Antibody Fv variants against mannose-6-phosphate isomerase

Target, mannose-6-phosphate isomerase (residues without a prefix): MKNDNFRTALWTGKFLQLTLMSIEDEIGVEMHPNLDQFIRLEQGEGIIMMGDSRDNLNFRRKVRDAYAIIIPAGIWHNLINTGREPIKLYSIYAPPQHPWGTVHETREDAEENH

Starting Fv (heavy chain H:, light chain L:, each numbered sequentially): VH: EVQLVESGGGLVQPGGSLRLSCAASGFKFSNYGIHWVRQAPGKGLEWVAGIQTFSGKTYYADSVKGRFTISADTSKNTAYLQMNSLRAEDTAVYYCARNKYTTPSGLEYWGQGTLVTVSS VL: DIQMTQSPSSLSASVGDRVTITCRASQDINMDLAWYQQKPGKAPKLLISWADILQSGVPSRFSGSGSGTDFTLTISSLQPEDFATYYCQQFVSYPYTFGQGTKVEIK

Predicted complex (target, then binder):
């Protein structure tokens, strides 16, 4: 499935949501208090950061295509792009995070429309 | 484009005060850490202070703690460094800088610097 | 506080030489290390972040390596425009700290 949008909610069910993402620079620091998130990188390379607060992301690991990441509820995180091409990934939220059919063309759009 | 422009430097006597400003444009100020880094004439770089603009949390080097206060006004996209009880060793070019990403990282964007001279 | 110690403090080398600058942290900083280049009268320029990630627009002759406490900046073939002072900097914890700098002079 090709995707060039920052986020496309491809499918939304009762218990989980599949999104596709294309990351030019970073996802941006965020935390989801009431869901777990799975991420699988399909293309690119970056650094995943996680921690207990927005200003203490002390878990840091290099990641690339074929890597999987589990972000438990309540964990602050960011994914930064360290490569020269966009990171392509899919993410599963359990339960769903974004409205059905959500499309954010850019990270700025996601920030404005949240 | 991302820009940082420092102002407010000048000549001041020991024990005096100055306020430096760092005007930012081209990015959402509340998403980034803003830092002051100084360089005394002929010397190396010294990190002075930082602010996490989203929370207002501030951090200081020991050499300035208690004398300098960093702050930010997100509505004006501007950070400030209030410098009190200035000493001769505070003489330096003061740079404003921003993290590369919205998390702690290398400092990608730097202003031109503003000179502070503390002399009797 | 984490002290960052660079070696050497200065060096002279010829165009085409391989130049190596080291940076040692007083405690484990994982990969949270940046390298900067500064030319006289200019603000520092970020060359490398996260120990070994080359920044956009930086020539490929620059590379970084290391993790934990020992880090290296390498210039594989020194060019005349590489005359500058180089700094390492940790960003794992406050206060952020810089090394004392390494001045590279071209013979």
């Amino acid at each position: 499935m090709k995707n060039d949008n920052f986020r496309t909610a491809l499918w939304t069910g009762k218990f989980l949501q599949l999104t596709l993402m294309s990351i030019e620079d970073e996802i941006g620091v965020e935390m989801h208090p009431n869901l777990d998130q799975f991420i699988r990188l399909e293309q690119g390379e970056g650094i995943i950061m996680m921690g207990d607060s927005r200003d203490n992301l002390n878990f840091r690991r290099k990641v690339r295509d074929a890597y999987a990441i589990i972000i438990p509820a309540g964990i602050w995180h960011n994914l930064i792009n360290t490569g020269r091409e966009p990171i392509k990934l899919y993410s599963i939220y359990a339960p769903p995070q974004h409205p059905w059919g959500t499309v954010h063309e850019t990270r700025e759009d996601a920030e404005e429309n949240h | 484009e991302v820009q940082l422009v420092e102002s407010g430097g000048g000549l001041v006597q020991p024990g005096g005060s100055l306020r430096l400003s760092c005007a930012a444009s081209g990015f959402k100020f509340s998403n980034y850490g803003i830092h002051w880094v100084r360089q005394a004439p002929g010397k190396g770089l010294e990190w002075v202070a930082g602010i996490q603009t989203f929370s207002g949390k501030t951090y200081y080097a020991d050499s300035v703690k208690g004398r300098f206060t960093i702050s930010a006004d997100t509505s004006k996209n501007t950070a400030y460094l209030q410098m009190n009880s200035l000493r001769a060793e505070d003489t330096a070019v003061y740079y404003c800088a921003r993290n590369k990403y919205t998390t702690p990282s290398g400092l990608e964007y730097w202003g031109q610097g503003t000179l502070v001279t503390v002399s009797s | 506080d984490i002290q960052m110690t660079q070696s050497p403090s200065s060096l002279s080398a010829s165009v085409g030489d391989r130049v190596t600058i080291t940076c040692r942290a007083s405690q484990d900083i994982n990969m949270d290390l940046a390298w900067y280049q500064q030319k006289p009268g200019k603000a520092p320029k970020l060359l490398i972040s996260w120990a070994d990630i080359l920044q956009s627009g930086v020539p490929s002759r620059f590379s970084g390596s290391g993790s934990g406490t020992d880090f290296t900046l390498t210039i594989s073939s020194l060019q005349p425009e590489d005359f500058a002072t180089y700094y390492c900097q940790q960003f794992v914890s406050y206060p952020y700290t810089f090394g004392q700098g390494t001045k590279v002079e071209i013979k």

All structures and mutation effects here come from computation, and none has been measured in an experiment.

Variant 1. H:T103Q + L:I53L is expected to reduce affinity sharply. In the starting design, H:T103 in CDR-H3 nestles among target V29, M49, L57 and N78, while L:I53 in CDR-L2 rests on T82. The variant cannot be placed reliably on the target. Glutamine may be too long for the threonine's niche, though either mutation could be responsible.

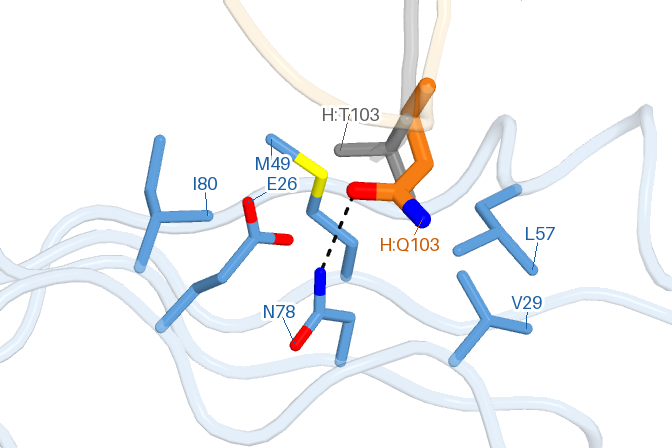
H:T103Q, with the old side chain in gray, the new one in orange, and target residues including V29, M49, L57 and N78 in blue. In every panel, a dashed line is a polar contact in that particular model; the discussion ignores those that don't recur across predictions.

Variant 2. With H:F54P + L:D52Q, computed binding goes down. H:F54 in CDR-H2 lies against target R54, which proline only grazes. In CDR-L2, the salt bridge from L:D52 to K62 becomes a neutral hydrogen bond, and L:M31 also loses its packing on K62. Both the thinner packing and the missing charge pair plausibly contribute.

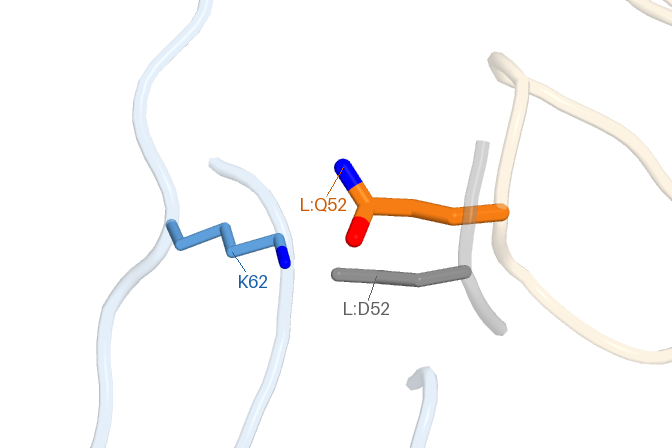
L:D52Q beside target K62.

Variant 3. L:D32R + L:I53M comes out far behind in the prediction. L:D32 in CDR-L1 packs against target R60 and forms a salt bridge with it, so arginine here would set like charges face to face. Repulsion is a likely cause, but no dependable pose emerges, and the effect of methionine near T82 is unknown.

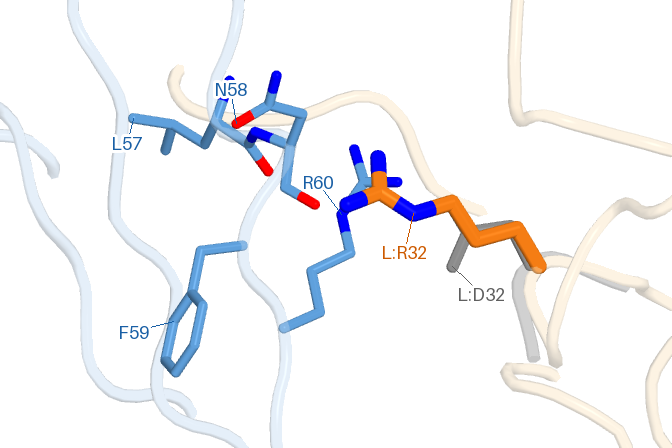
L:D32R laid onto the earlier design's pose, with target L57, N58, F59 and R60.

Variant 4. H:T103I + H:P104Y is predicted to bind more weakly. Isoleucine keeps target L57 and reaches D55, but gives up V29, M49 and N78. Where H:P104 only brushes R60, tyrosine packs against M49, N56, L57 and R60 and hydrogen bonds to the backbone of D55 and L57. Meanwhile, L:D32 loses its packing on R60. The added bulk may shift CDR-H3 out of its niche at a cost that the new contacts do not repay.

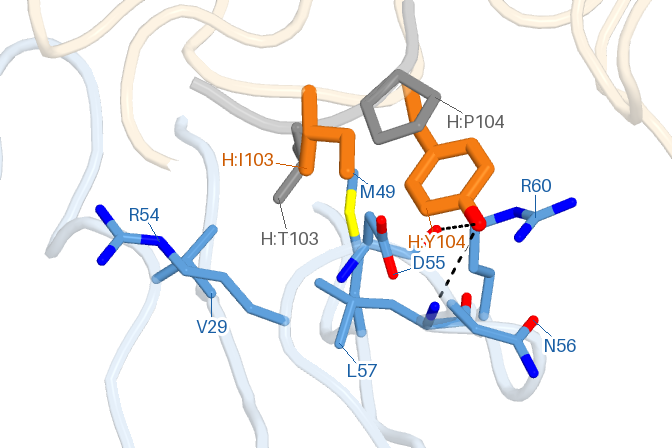
H:T103I + H:P104Y among target V29, M49, D55, N56, L57 and R60.

Variant 5. H:T102I + L:D52S is expected to hurt. H:T102 in CDR-H3 hydrogen bonds to target E26 through both backbone and side chain. Isoleucine retains the backbone bond and packing but has no hydroxyl to offer the carboxylate. Serine reduces the K62 salt bridge to a hydrogen bond. Packing of H:T103 on V29 and of L:M31 on K62 also disappears.

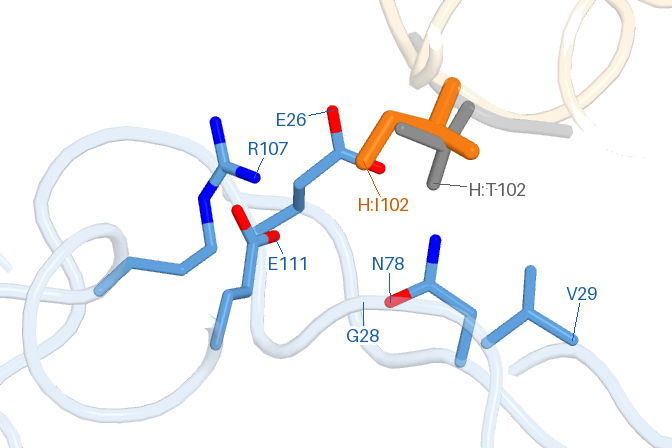
H:T102I near target E26, G28, V29 and N78.

Variant 6. For H:S30A + L:D32W, computed binding goes down steeply. H:S30 in CDR-H1 hardly reaches target R54, so suspicion falls on tryptophan, which puts a bulky neutral ring in place of the acid paired with R60. The variant has no trustworthy bound structure against which to check this.

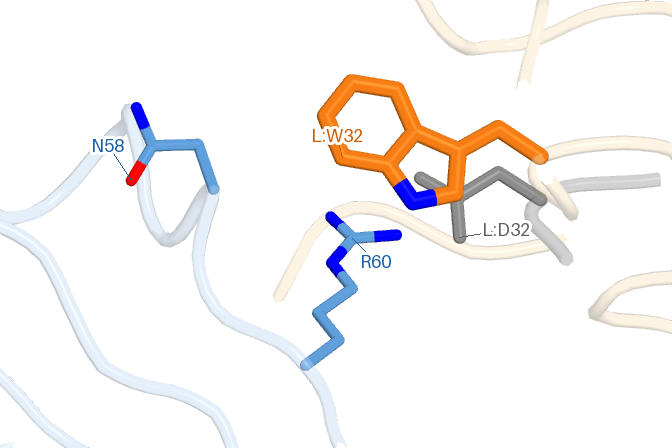
L:D32W with target N58 and R60.

Variant 7. H:K57N + H:T102I is predicted to bind much more weakly. H:K57 in CDR-H2 packs against target D55 and pairs with its charge, whereas the shorter, neutral asparagine scarcely reaches it. Isoleucine again removes the side-chain hydrogen bond to E26. Packing is also lost between H:T103 and V29, L:M31 and K62, and L:D32 and R60, suggesting a loosening across both chains.

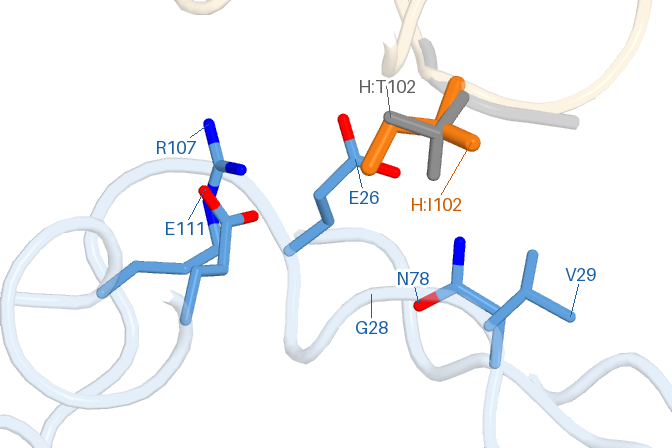
H:T102I alongside target E26, G28, V29 and N78.

Variant 8. L:D32G + L:I53T is expected to hurt badly. Glycine removes the carboxylate facing target R60, and threonine makes the residue next to T82 smaller and more polar. The binding geometry is left uncertain. Since glycine adds neither bulk nor positive charge, simply losing the acid may be costly.

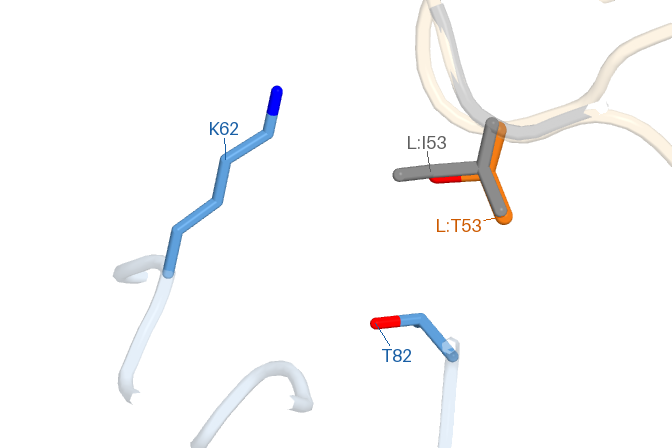
L:I53T laid onto the earlier design's pose, with target K62 and T82.

Variant 9. H:K57S + L:D32G falls far behind in the prediction. Serine hydrogen bonds to target D55 in place of the lysine's salt bridge, and glycine makes only glancing contact with R60. L:V92 picks up packing on R60, apparently too little to offset the loss of a charge pair from each chain.

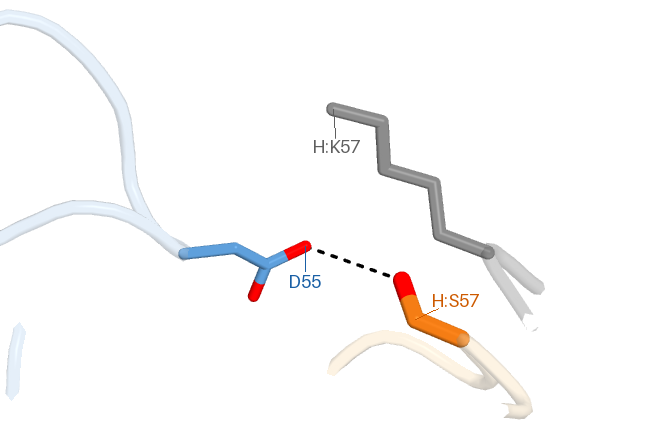
H:K57S facing target D55.

Variant 10. H:F54D + H:K57R leaves computed binding about level. Aspartate trades packing on target R54 for a salt bridge, and arginine preserves the salt bridge to D55. H:K28 gains a charge pair with E112, while L:M31 and L:D32 lose packing on K62 and R60, respectively. Gains and losses seem to cancel, and the starting design remains the running best.

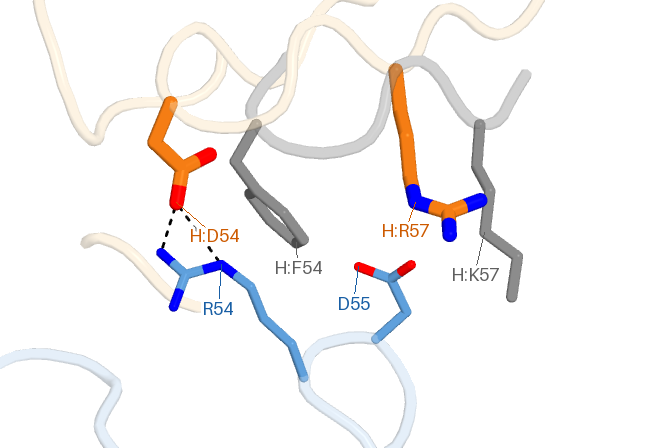
H:F54D + H:K57R with target R54 and D55.

Variant 11. H:T103S + L:Q55E is expected to enhance affinity. Serine sheds the threonine's packing on target V29 and L57, keeps M49, and now hydrogen bonds to N78. Without the methyl group, the hydroxyl may be freer to turn toward that amide. Neither L:Q55 nor L:E55 in CDR-L2 touches the target consistently, so contacts cannot explain any share that mutation has. Both mutations enter the running best.

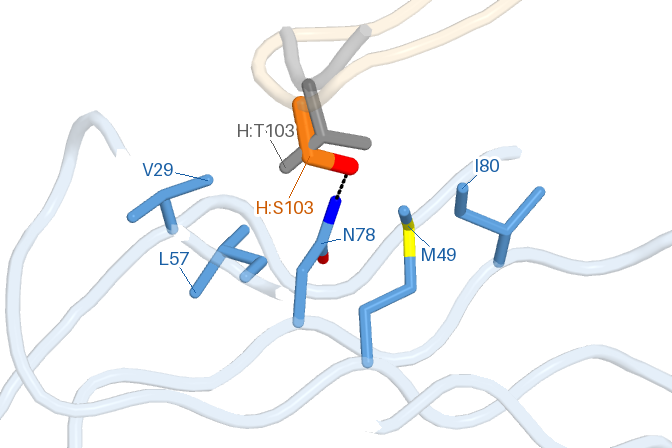
H:T103S among target V29, M49, L57, N78 and I80.

Variant 12. With H:F54A + H:S103G, computed binding drops far below that of the running best. Alanine still packs against target R54, but glycine loses both the N78 hydrogen bond and the M49 packing, merely skimming E26, V29 and N78. H:P104 gains contact with L57 as H:Y101 loses D25. CDR-H3 may be less well anchored, although losing the H:F54 ring could also matter.

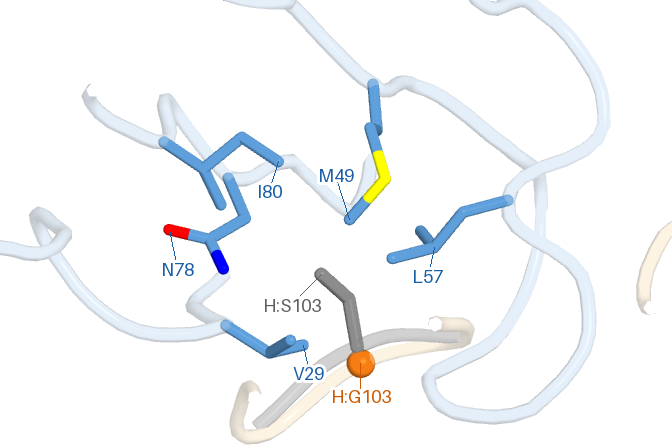
H:S103G among target V29, M49, L57, N78 and I80.

Variant 13. H:Q52L + H:K57T + L:D32V is expected to reduce affinity greatly. In the running best, H:Q52 in CDR-H2 packs against target D55, H:K57 now only grazes it, and L:D32 still pairs with R60. Leucine and valine would offer only hydrocarbon to these charged target residues. No reliable pose is found, and the individual effects cannot be separated.

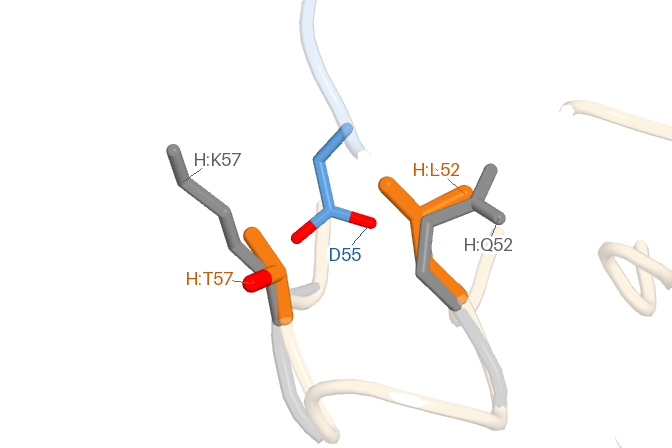
H:Q52L + H:K57T laid onto the earlier design's pose, with target D55.

Variant 14. H:F54M + L:M31F + L:I53V comes out ahead in the prediction. Each position keeps its target partners: R54 for H:M54, T82 for L:V53, and I47, R61 and K62 for L:F31 in CDR-L1. L:W50 also gains packing on M49. The rigid phenyl ring may suit I47 and the aliphatic stems of R61 and K62, but no mutation is tested alone. All three pass into the running best.

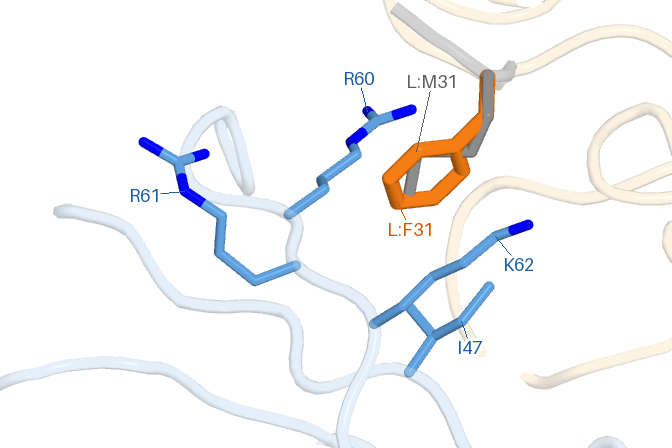
L:M31F against target I47, R60, R61 and K62.

Variant 15. H:Q52H + H:M54Y is predicted to bind more tightly. Histidine keeps the glutamine's packing on target D55 and adds a hydrogen bond to it. Tyrosine, like methionine, lies against R54, and its flat ring may be a good match for the guanidinium group. Either could account for the gain, and both are carried forward.

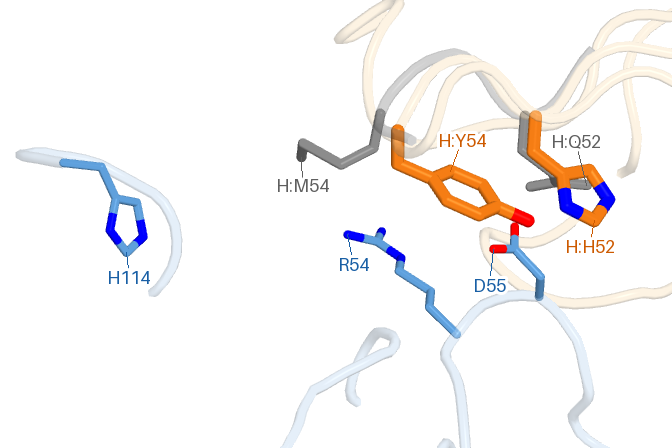
H:Q52H + H:M54Y with target R54, D55 and H114.

The overall best is variant 15, which is predicted to bind far more tightly than the start and differs from it by H:Q52H + H:F54Y + H:T103S + L:M31F + L:I53V + L:Q55E.

Final sequence: VH: EVQLVESGGGLVQPGGSLRLSCAASGFKFSNYGIHWVRQAPGKGLEWVAGIHTYSGKTYYADSVKGRFTISADTSKNTAYLQMNSLRAEDTAVYYCARNKYTSPSGLEYWGQGTLVTVSS VL: DIQMTQSPSSLSASVGDRVTITCRASQDINFDLAWYQQKPGKAPKLLISWADVLESGVPSRFSGSGSGTDFTLTISSLQPEDFATYYCQQFVSYPYTFGQGTKVEIK

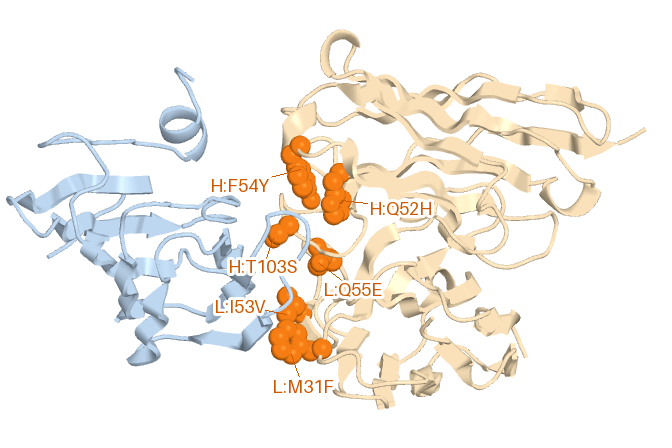
The whole final complex, with the target in pale blue, the binder in pale orange, and side chains that differ from the start as orange spheres.

Against this target, the predictions favor acids at L:D32 and L:D52, paired with target R60 and K62. In CDR-H3 they favor small hydroxyl side chains, H:T102 for E26 and H:S103 for N78. CDR-H2 does best with H:H52 hydrogen bonding to D55, a long basic residue such as H:K57 beside it, and H:Y54 on R54, although that last position tolerates varied chemistry. Aromatic rings cover the hydrophobic surface: L:F31 on I47, and the unmutated L:W50 and H:Y101 around I47, M49 and I80. The compact, nonpolar L:V53 fits against T82.

The clearest thing to avoid is replacing L:D32, since every such variant comes out far behind in the prediction. Also disfavored are neutral residues in place of L:D52 or H:K57, isoleucine in place of H:T102, and either bulky side chains or glycine in place of H:S103. Because the mutations always come in combination, each preference at a single position remains an inference.